# A nanobody against ribonuclease VapC

The target was the bacterial ribonuclease VapC.

Target sequence: MSEVVLDASALLAVFNGEPGSDRVIEALPEAVISAVNLAEVATKLQERGMPDDRIRANIEALELTVIPLEMGLAIDTGLLRAATRSAGLSLGDRACLALAGSLGATAVTTDRAWQDLDIGIAIELAR

Starting nanobody, numbered sequentially like the target: DVQLVESGGGLVQPGGSLRLSCAASESISRFAMMAWYRQGPGEQRELVAVITVEDKTHYADSVKGRFTISRDNAKNMVYLLMSNLRPEDTAVYYCNRNGREPWGQGTQVTVSS

Co-folded model of the target and the binder:
């Protein structure tokens, strides 16, 4: 399965030039993102001072497939709380994982806390 | 479909310099990132340098400190300035947007005494 799901941290690594960005760039043609994680990326870029029109343009320029959080995914996102409690994952992190699980895809993140999860979803650390 | 045309390759001695150019058929500011890749004989294509639309740059460890990626949005050009070239830099160099198809023909760089 070549399809991957990016969490917000992975996509932000590209915008910020952080470690792991080369892996995300390599995966970009095969990558999808939850609309929830995209909202987080937009928020983080705004907090860092990027003007709203540039945020919109930069996100559109990625040509990513964005997956809405429909009812089934929303429920799955909520239900991941129990299995991920010890890792402290946000709602957005769980949306990424739920999407990866639904697609049989690998979730790509820069957050080391995901490495300890044993939840039946493939996880790759972009470093 | 965007068309990317690479140029500026050639034969150069070790320690030498070259500047590669990439001409794009569409505005390069439309893409989140522009990148240079290279492929040596019998090798897989590897990422060399990236420049984002916000001018953040990233380099492969093997070229860091020797290569500089830059862009000129007005001319619709991306550049790779290569300095202190080594024989292991010998490859076909490709310009690309967002890591996606299509790939251009590339430009050959050969570093040899």
């Amino acid at each position: 399965m070549s399809e991957v799901v990016l969490d917000a941290s992975a996509l932000l690594a590209v915008f910020n030039g952080e470690p792991g960005s080369d892996r995300v760039i390599e995966a970009l043609p095969e990558a999808v993102i939850s609309a929830v994680n995209l909202a987080e990326v937009a928020t983080k870029l705004q907090e860092r001072g990027m003007p709203d029109d540039r945020i919109r343009a930069n996100i559109e320029a990625l040509e990513l497939t964005v997956i809405p959080l429909e009812m089934g995914l929303a429920i799955d996102t909520g239900l991941l709380r129990a299995a991920t409690r010890s890792a402290g994952l946000s709602l957005g992190d769980r949306a990424c994982l739920a999407l990866a699980g639904s697609l049989g895809a690998t979730a790509v993140t820069t957050d080391r806390a995901w490495q300890d999860l044993d939840i039946g979803i493939a996880i790759e650390l972009a470093r | 479909d965007v068309q990317l045309v690479e140029s500026g390759g050639g034969l150069v001695q070790p320690g030498g310099s070259l500047r590669l150019s990439c001409a794009a058929s569409e505005s390069i500011s439309r893409f989140a990132m522009m990148a240079w890749y290279r492929q040596g004989p019998g090798e897989q294509r590897e990422l060399v340098a990236v420049i984002t639309v916000e001018d953040k740059t990233h380099y492969a460890d093997s070229v860091k400190g020797r290569f500089t990626i830059s862009r000129d949005n007005a001319k619709n050009m991306v550049y790779l300035l290569m300095s202190n070239l080594r024989p292991e830099d010998t490859a076909v160099y490709y310009c690309n947007r967002n890591g996606r198809e299509p790939w251009g023909q590339g430009t050959q760089v050969t570093v040899s005494s």

All structures were modelled and every statement about binding is a prediction from a computed interface score, with nothing measured.

## The binder's loops and the target helix around N58

The first variant paired R30Y in CDR1 with G99K in CDR3, and it scored below the starting design, which remained the reference. Binder R30 had only grazed target A61, and G99 had brushed target I25 and P29. Both were light contacts, but the variant could not be placed reliably, so the responsible mutation was unclear.

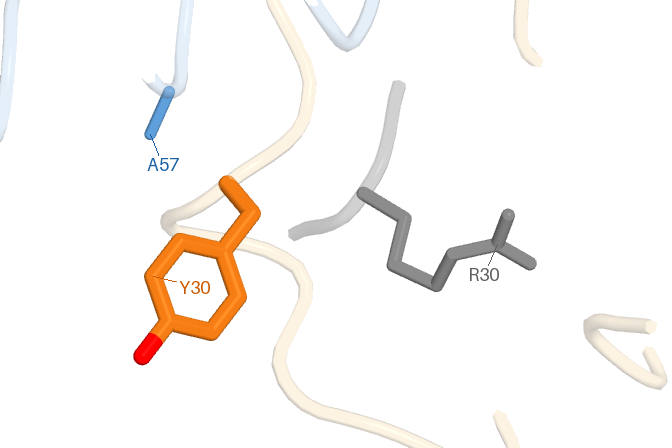
R30Y near target A57, with the old side chain in gray, the new one in orange and target residues in blue. These views use one predicted model apiece and draw its polar contacts as dashes; the text follows the consensus of the predictions, so the two can differ.

V53M, in CDR2, was predicted to boost binding greatly. Valine had hardly reached target N58, whereas methionine lay along A57, N58 and A61 of that helix, and neighbouring binder E54 also settled against N58. The longer, flexible side chain probably filled space that valine left open. This variant became the reference.

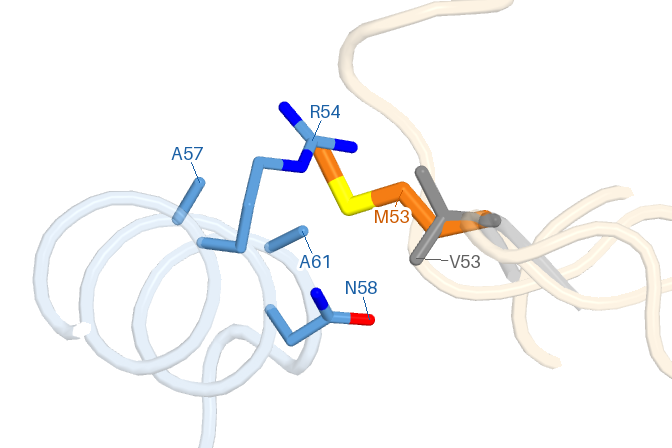
V53M beside target R54, A57, N58 and A61.

Two aromatic substitutions in CDR2, K56F and H58Y, scored below the reference. Position 56 traded target N16 for F15. The tyrosine, replacing a loosely engaged histidine, hydrogen-bonded to the target's V14 backbone and rested against G17, S21 and I25. Binder M33 lost its contact with target V14, however, so the new contacts may have come at the expense of central packing.

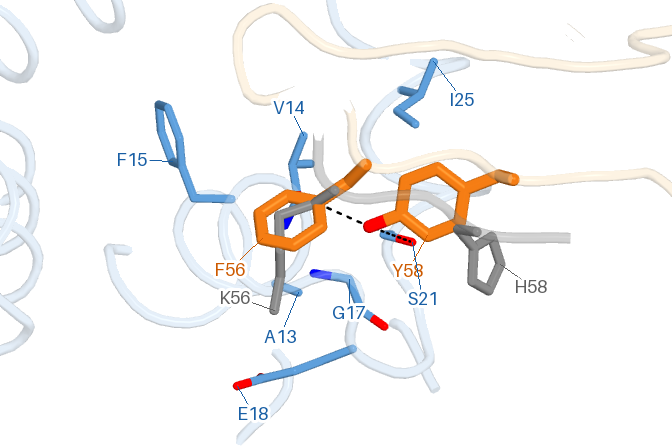
K56F and H58Y among target V14, F15, G17, S21 and I25.

Together, M53S and E54K in CDR2 were predicted to impair binding severely, and the model found no dependable pose. The pair removed the methionine's helix contacts along with the glutamate's salt bridge to target R54 and hydrogen bond to N58. A lysine near that arginine might also have been repelled.

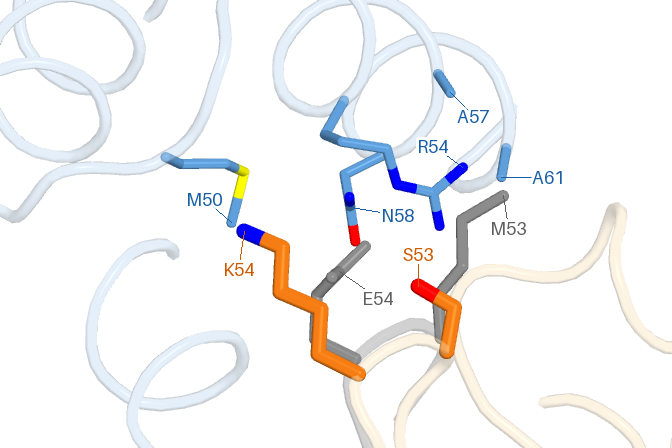
M53S and E54K laid onto the earlier pose, near target M50, R54, A57, N58 and A61.

A32V in CDR1, combined with the reversion M53V, scored far below the reference and left the placement uncertain. Binder A32 had sat against target A61 and L62, where a branched side chain may not have fitted. Yet the reversion also undid a large gain, so A32V could not be judged separately.

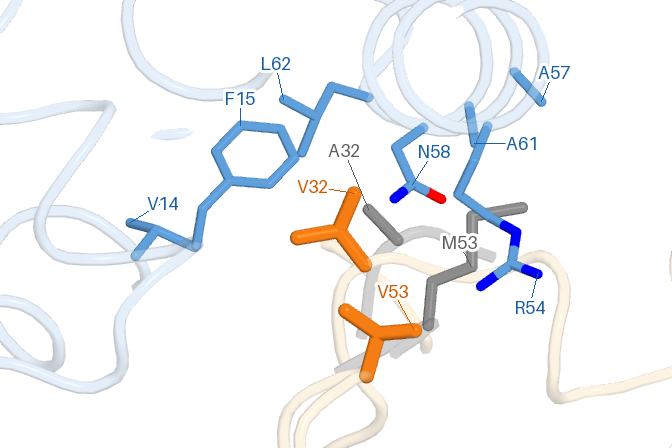
A32V and M53V near target F15, N58, A61 and L62.

The CDR1 mutations R30N and M33F were predicted to improve binding, and both were carried into the new reference. Asparagine skimmed target A61 as arginine had. Phenylalanine met the same hydrophobic target residues as methionine, V14, I25 and L28, while binder M53 lost touch with A61. A rigid ring may have filled that patch better, though neither mutation was tested alone.

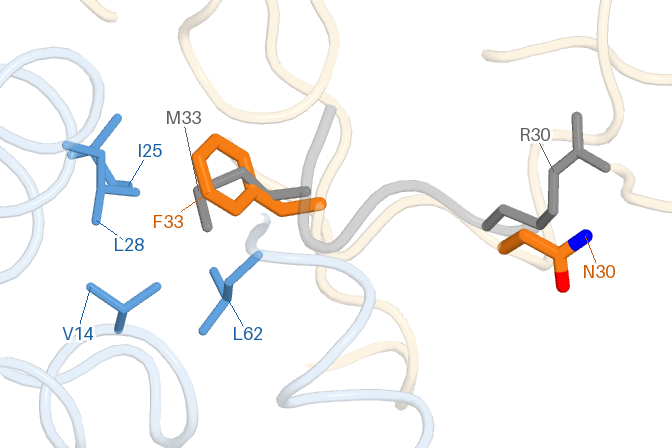
R30N and M33F, with target V14, I25, L28 and L62.

## CDR2, CDR3 and the target's charged flanks

A triple mutation in CDR2, V50S, E54D and H58Y, was predicted to diminish binding. Serine largely gave up the valine's hydrophobic contact with target I25. The shorter aspartate kept the salt bridge to target R54 but no longer reached M50 or N58. Tyrosine extended the histidine's contact with target G17 to E18, S21 and D22, hydrogen-bonding to D22, which apparently did not make up for the losses.

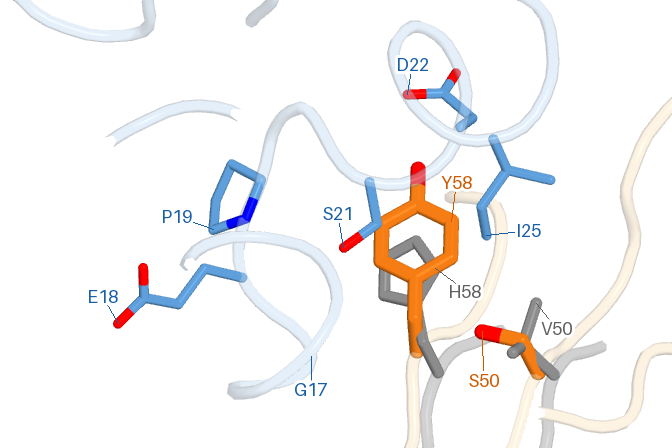
V50S and H58Y near target G17, E18, S21, D22 and I25.

On its own, G99K in CDR3 scored far below the reference. Glycine had lain lightly against target P29, and lysine only just reached E26. Meanwhile binder F33 lost target V14, N98 lost its hydrogen bond to the target's A61 backbone, and R100 came away from target P29. Accommodating a side chain here seemed to disturb the surrounding interface in this pose.

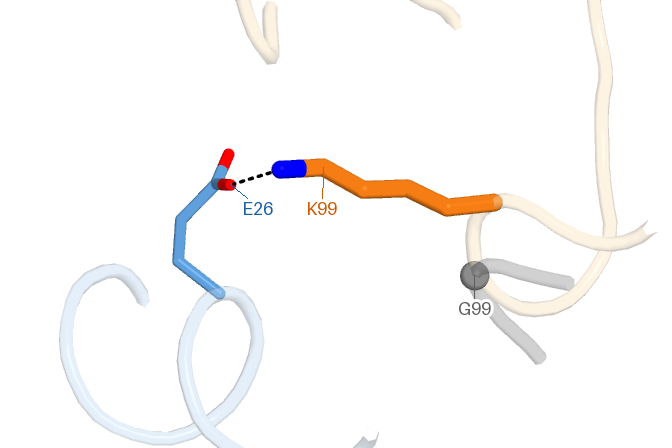
G99K beside target E26, with the old binder laid onto the new pose.

E54F, alone in CDR2, was predicted to weaken binding sharply. Glutamate had touched target M50, paired with R54 and hydrogen-bonded to N58. Phenylalanine could supply neither polar interaction, and no trustworthy pose emerged to show what it offered instead.

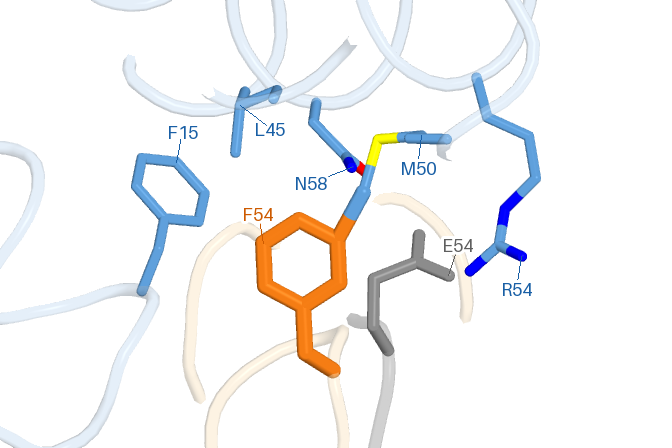
E54F near target F15, L45, M50, R54 and N58.

Combining S29V in CDR1 with G99K also scored far below the reference. Neither serine nor valine at 29 held a consistent contact. This time the lysine formed a salt bridge with target E26, but binder N98 and R100 lost hydrogen bonds to the target backbone at A61 and L62, respectively, and R100 again left P29. The charge pair was probably too little compensation.

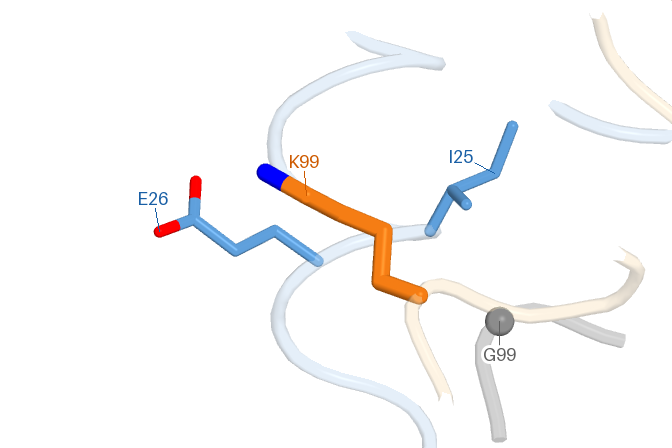
G99K near target I25 and E26.

With E54F and G99K together, predicted binding was greatly diminished. The variant gave up the glutamate's polar links to target R54 and N58, added bulk near P29, and could not be docked with confidence. Neither mutation rescued the other.

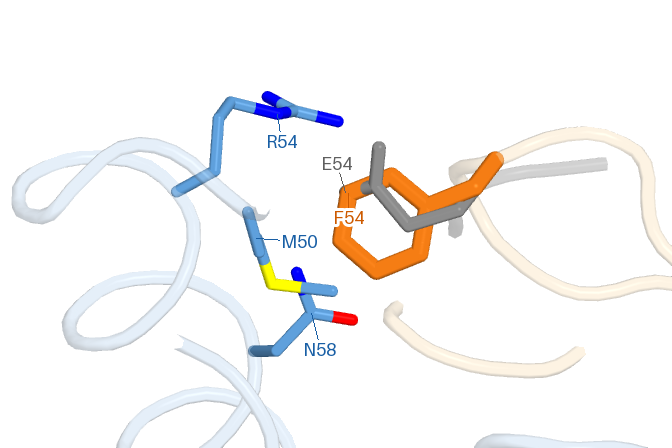
E54F laid onto the earlier pose, near target M50, R54 and N58.

The combination of M53S, E54F and G99K scored far above the reference and replaced it. Where methionine had leaned on target A57 and N58, serine hydrogen-bonded to N58 and, through a backbone hydrogen bond, to R54. Phenylalanine exchanged the glutamate's polar links for a pocket formed by target F15, L45, M50 and R48. Lysine lay against target E26 and P29, bonding to both the charge and the backbone of E26. In CDR1, binder S29 and N30 gained backbone hydrogen bonds with target N58, although A32 left target A61 and R100 lost its salt bridge to target E63 and its bond to the L62 backbone.

Only M53S distinguished this variant from the previous one, so it was decisive in this background. Most likely, removing the methionine let the binder reseat so that the ring and the lysine could both fit.

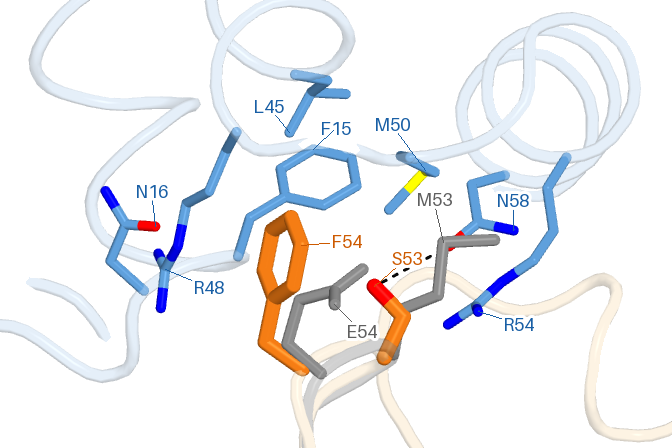
M53S and E54F among target F15, L45, R48, M50, R54 and N58, with the old binder laid onto the new pose.

S53A, in CDR2, left predicted binding essentially unchanged, and serine was retained. Alanine lost the serine's hydrogen bonds and made only faint contact with target F15, M50 and N58, while binder A32 gained a backbone hydrogen bond with N58. This suggested that, beside F54, small size mattered more than the hydroxyl.

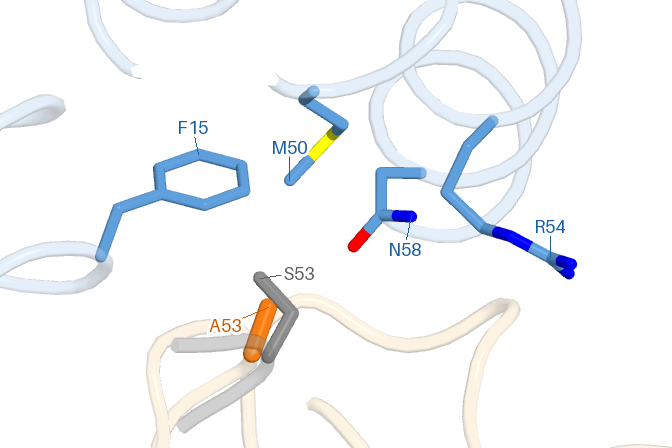
S53A near target F15, M50, R54 and N58.

Next door, F54L scored level with the reference, which kept its phenylalanine. Leucine still met target F15, R48 and M50, though not L45. The pocket appeared to accept a sizeable hydrophobic side chain whether or not it was aromatic.

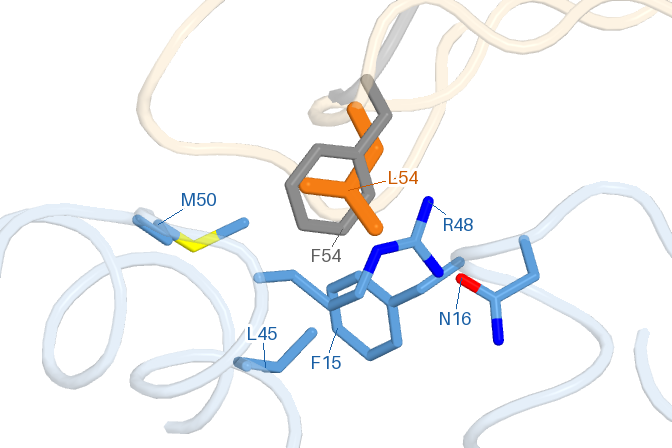
F54L among target F15, N16, L45, R48 and M50.

## The target's E63 loop and the surface around F15

N98L with R100Y, both in CDR3, was predicted to impair binding substantially. Leucine touched target L62 and E63 but could not reproduce the asparagine's hydrogen bond to the A61 backbone. Tyrosine kept target P29 and hydrogen-bonded to E63, yet lost the arginine's bonds to the L28 and E63 backbone. Binder E101 also ended up near the like-charged target E63. This edge seemed to depend on well-placed hydrogen-bond donors.

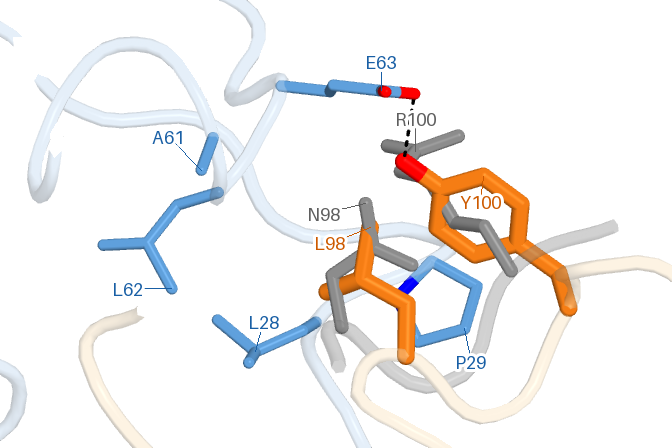
N98L and R100Y near target L28, P29, A61, L62 and E63.

F31S in CDR1, T52R in CDR2 and K99M in CDR3 together scored far below the reference, without a reliable pose. Binder F31 had covered target A61, T52 had nestled against target F15 and bonded to its backbone, and K99 had paired with target E26. Lost packing, crowding by arginine or the missing charge could each have contributed.

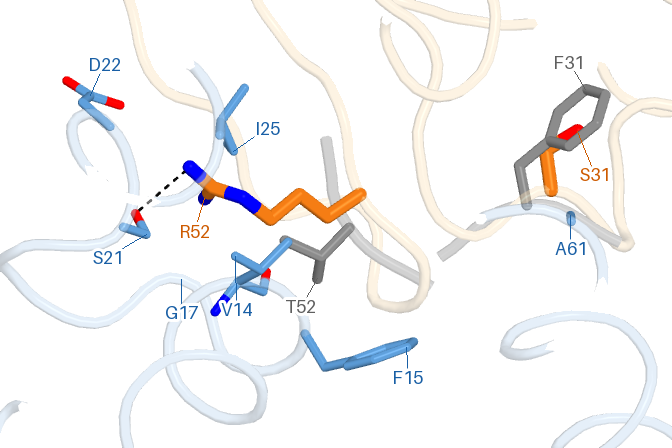
F31S and T52R near target V14, F15, I25 and A61.

The single CDR3 mutation R100H was predicted to diminish binding. Histidine still touched target E63, but lost P29 and the hydrogen bonds to the L28 and E63 backbone. Binder N98 also let go of the target's A61 backbone. Like tyrosine, histidine probably lacked the reach and donor geometry of arginine.

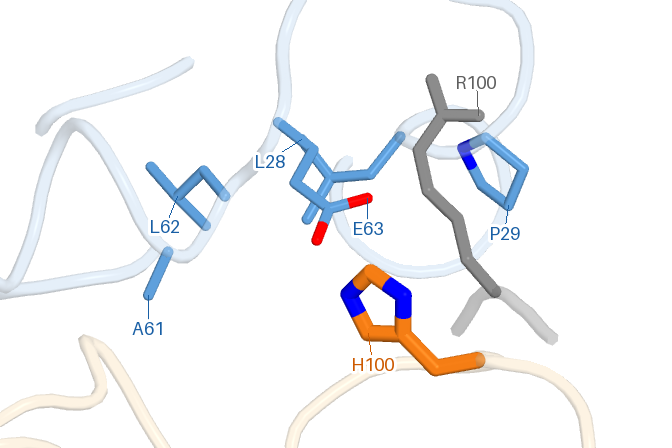
R100H near target L28, P29, A61, L62 and E63.

T52N, F54L and H58S, all in CDR2, scored below the reference. Asparagine bonded to the target backbone at V14 and F15 but lost the threonine's packing against F15. Serine kept the hydrogen bond to target D22 while giving up G17. Leucine now only skirted the pocket, and binder K56 left target N16. Since F54L alone had been neutral, the other mutations may have loosened the loop.

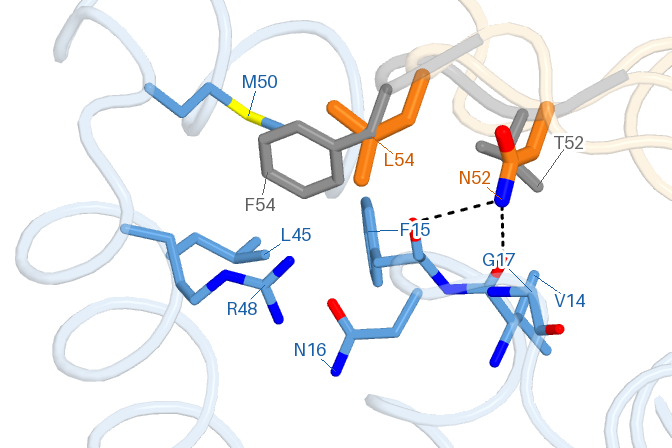
T52N and F54L near target V14, F15, N16, R48 and M50.

For F31W in CDR1 with F54G in CDR2, the prediction was a large loss of binding, and the pose was uncertain. Glycine left nothing to fill the pocket of target F15, L45, R48 and M50, a plausible cause. Tryptophan may also have been too bulky against target A61.

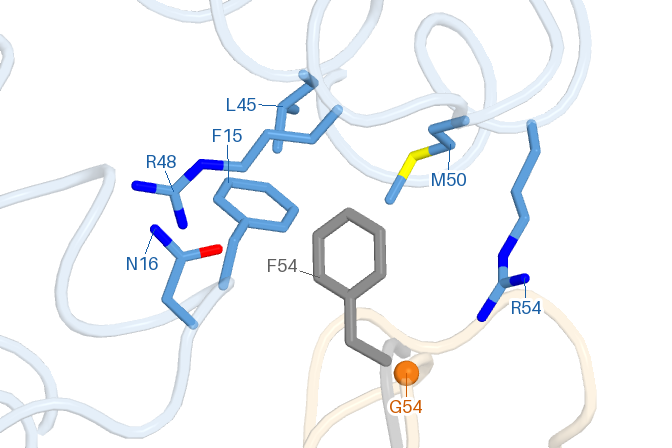
F54G near target F15, L45, R48, M50 and R54.

## The interface as a whole

The best design came from the M53S, E54F and G99K variant. Relative to the start it carried R30N, M33F, V53S, E54F and G99K, and it scored far higher, with a confidently modelled interface.

Final sequence: DVQLVESGGGLVQPGGSLRLSCAASESISNFAFMAWYRQGPGEQRELVAVITSFDKTHYADSVKGRFTISRDNAKNMVYLLMSNLRPEDTAVYYCNRNKREPWGQGTQVTVSS

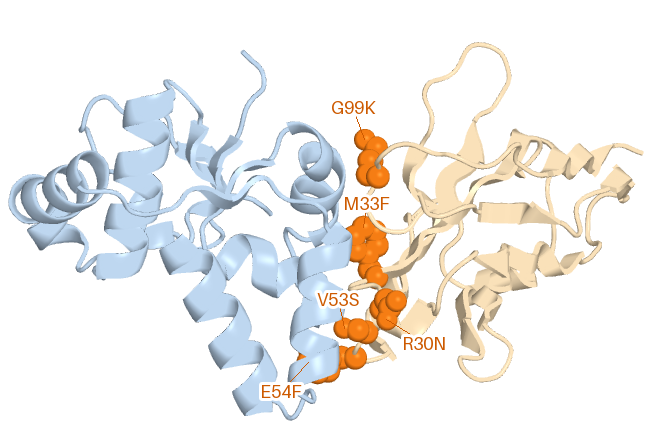
The final complex, with the target in pale blue, the binder in pale orange and the side chains that differ from the start as orange spheres.

The predictions favored a hydrophobic centre, with binder F33 against target V14, I25, L28 and L62, supported by A32 and V50. They also favored phenylalanine or leucine at binder position 54, in the pocket by target F15 and M50, provided position 53 was small, such as serine or alanine. Methionine at 53 suited the earlier arrangement with E54, but not the one with F54.

Around that centre, the favored design used polar anchors. The CDR1 backbone bonded to target N58, and binder T52 to the target's F15 backbone. In CDR3, N98 and R100 bonded to the target backbone, R97 paired with target E63, and K99 paired with target E26.

The predictions disfavored replacing binder R100 with a ring, and variants that stripped the side chain from position 54 or made it positive also fared poorly, though with other mutations present. Above all, they argued against installing F54 or K99 while M53 remained: each was predicted to impair binding alone, yet both belonged to the best design once position 53 was small.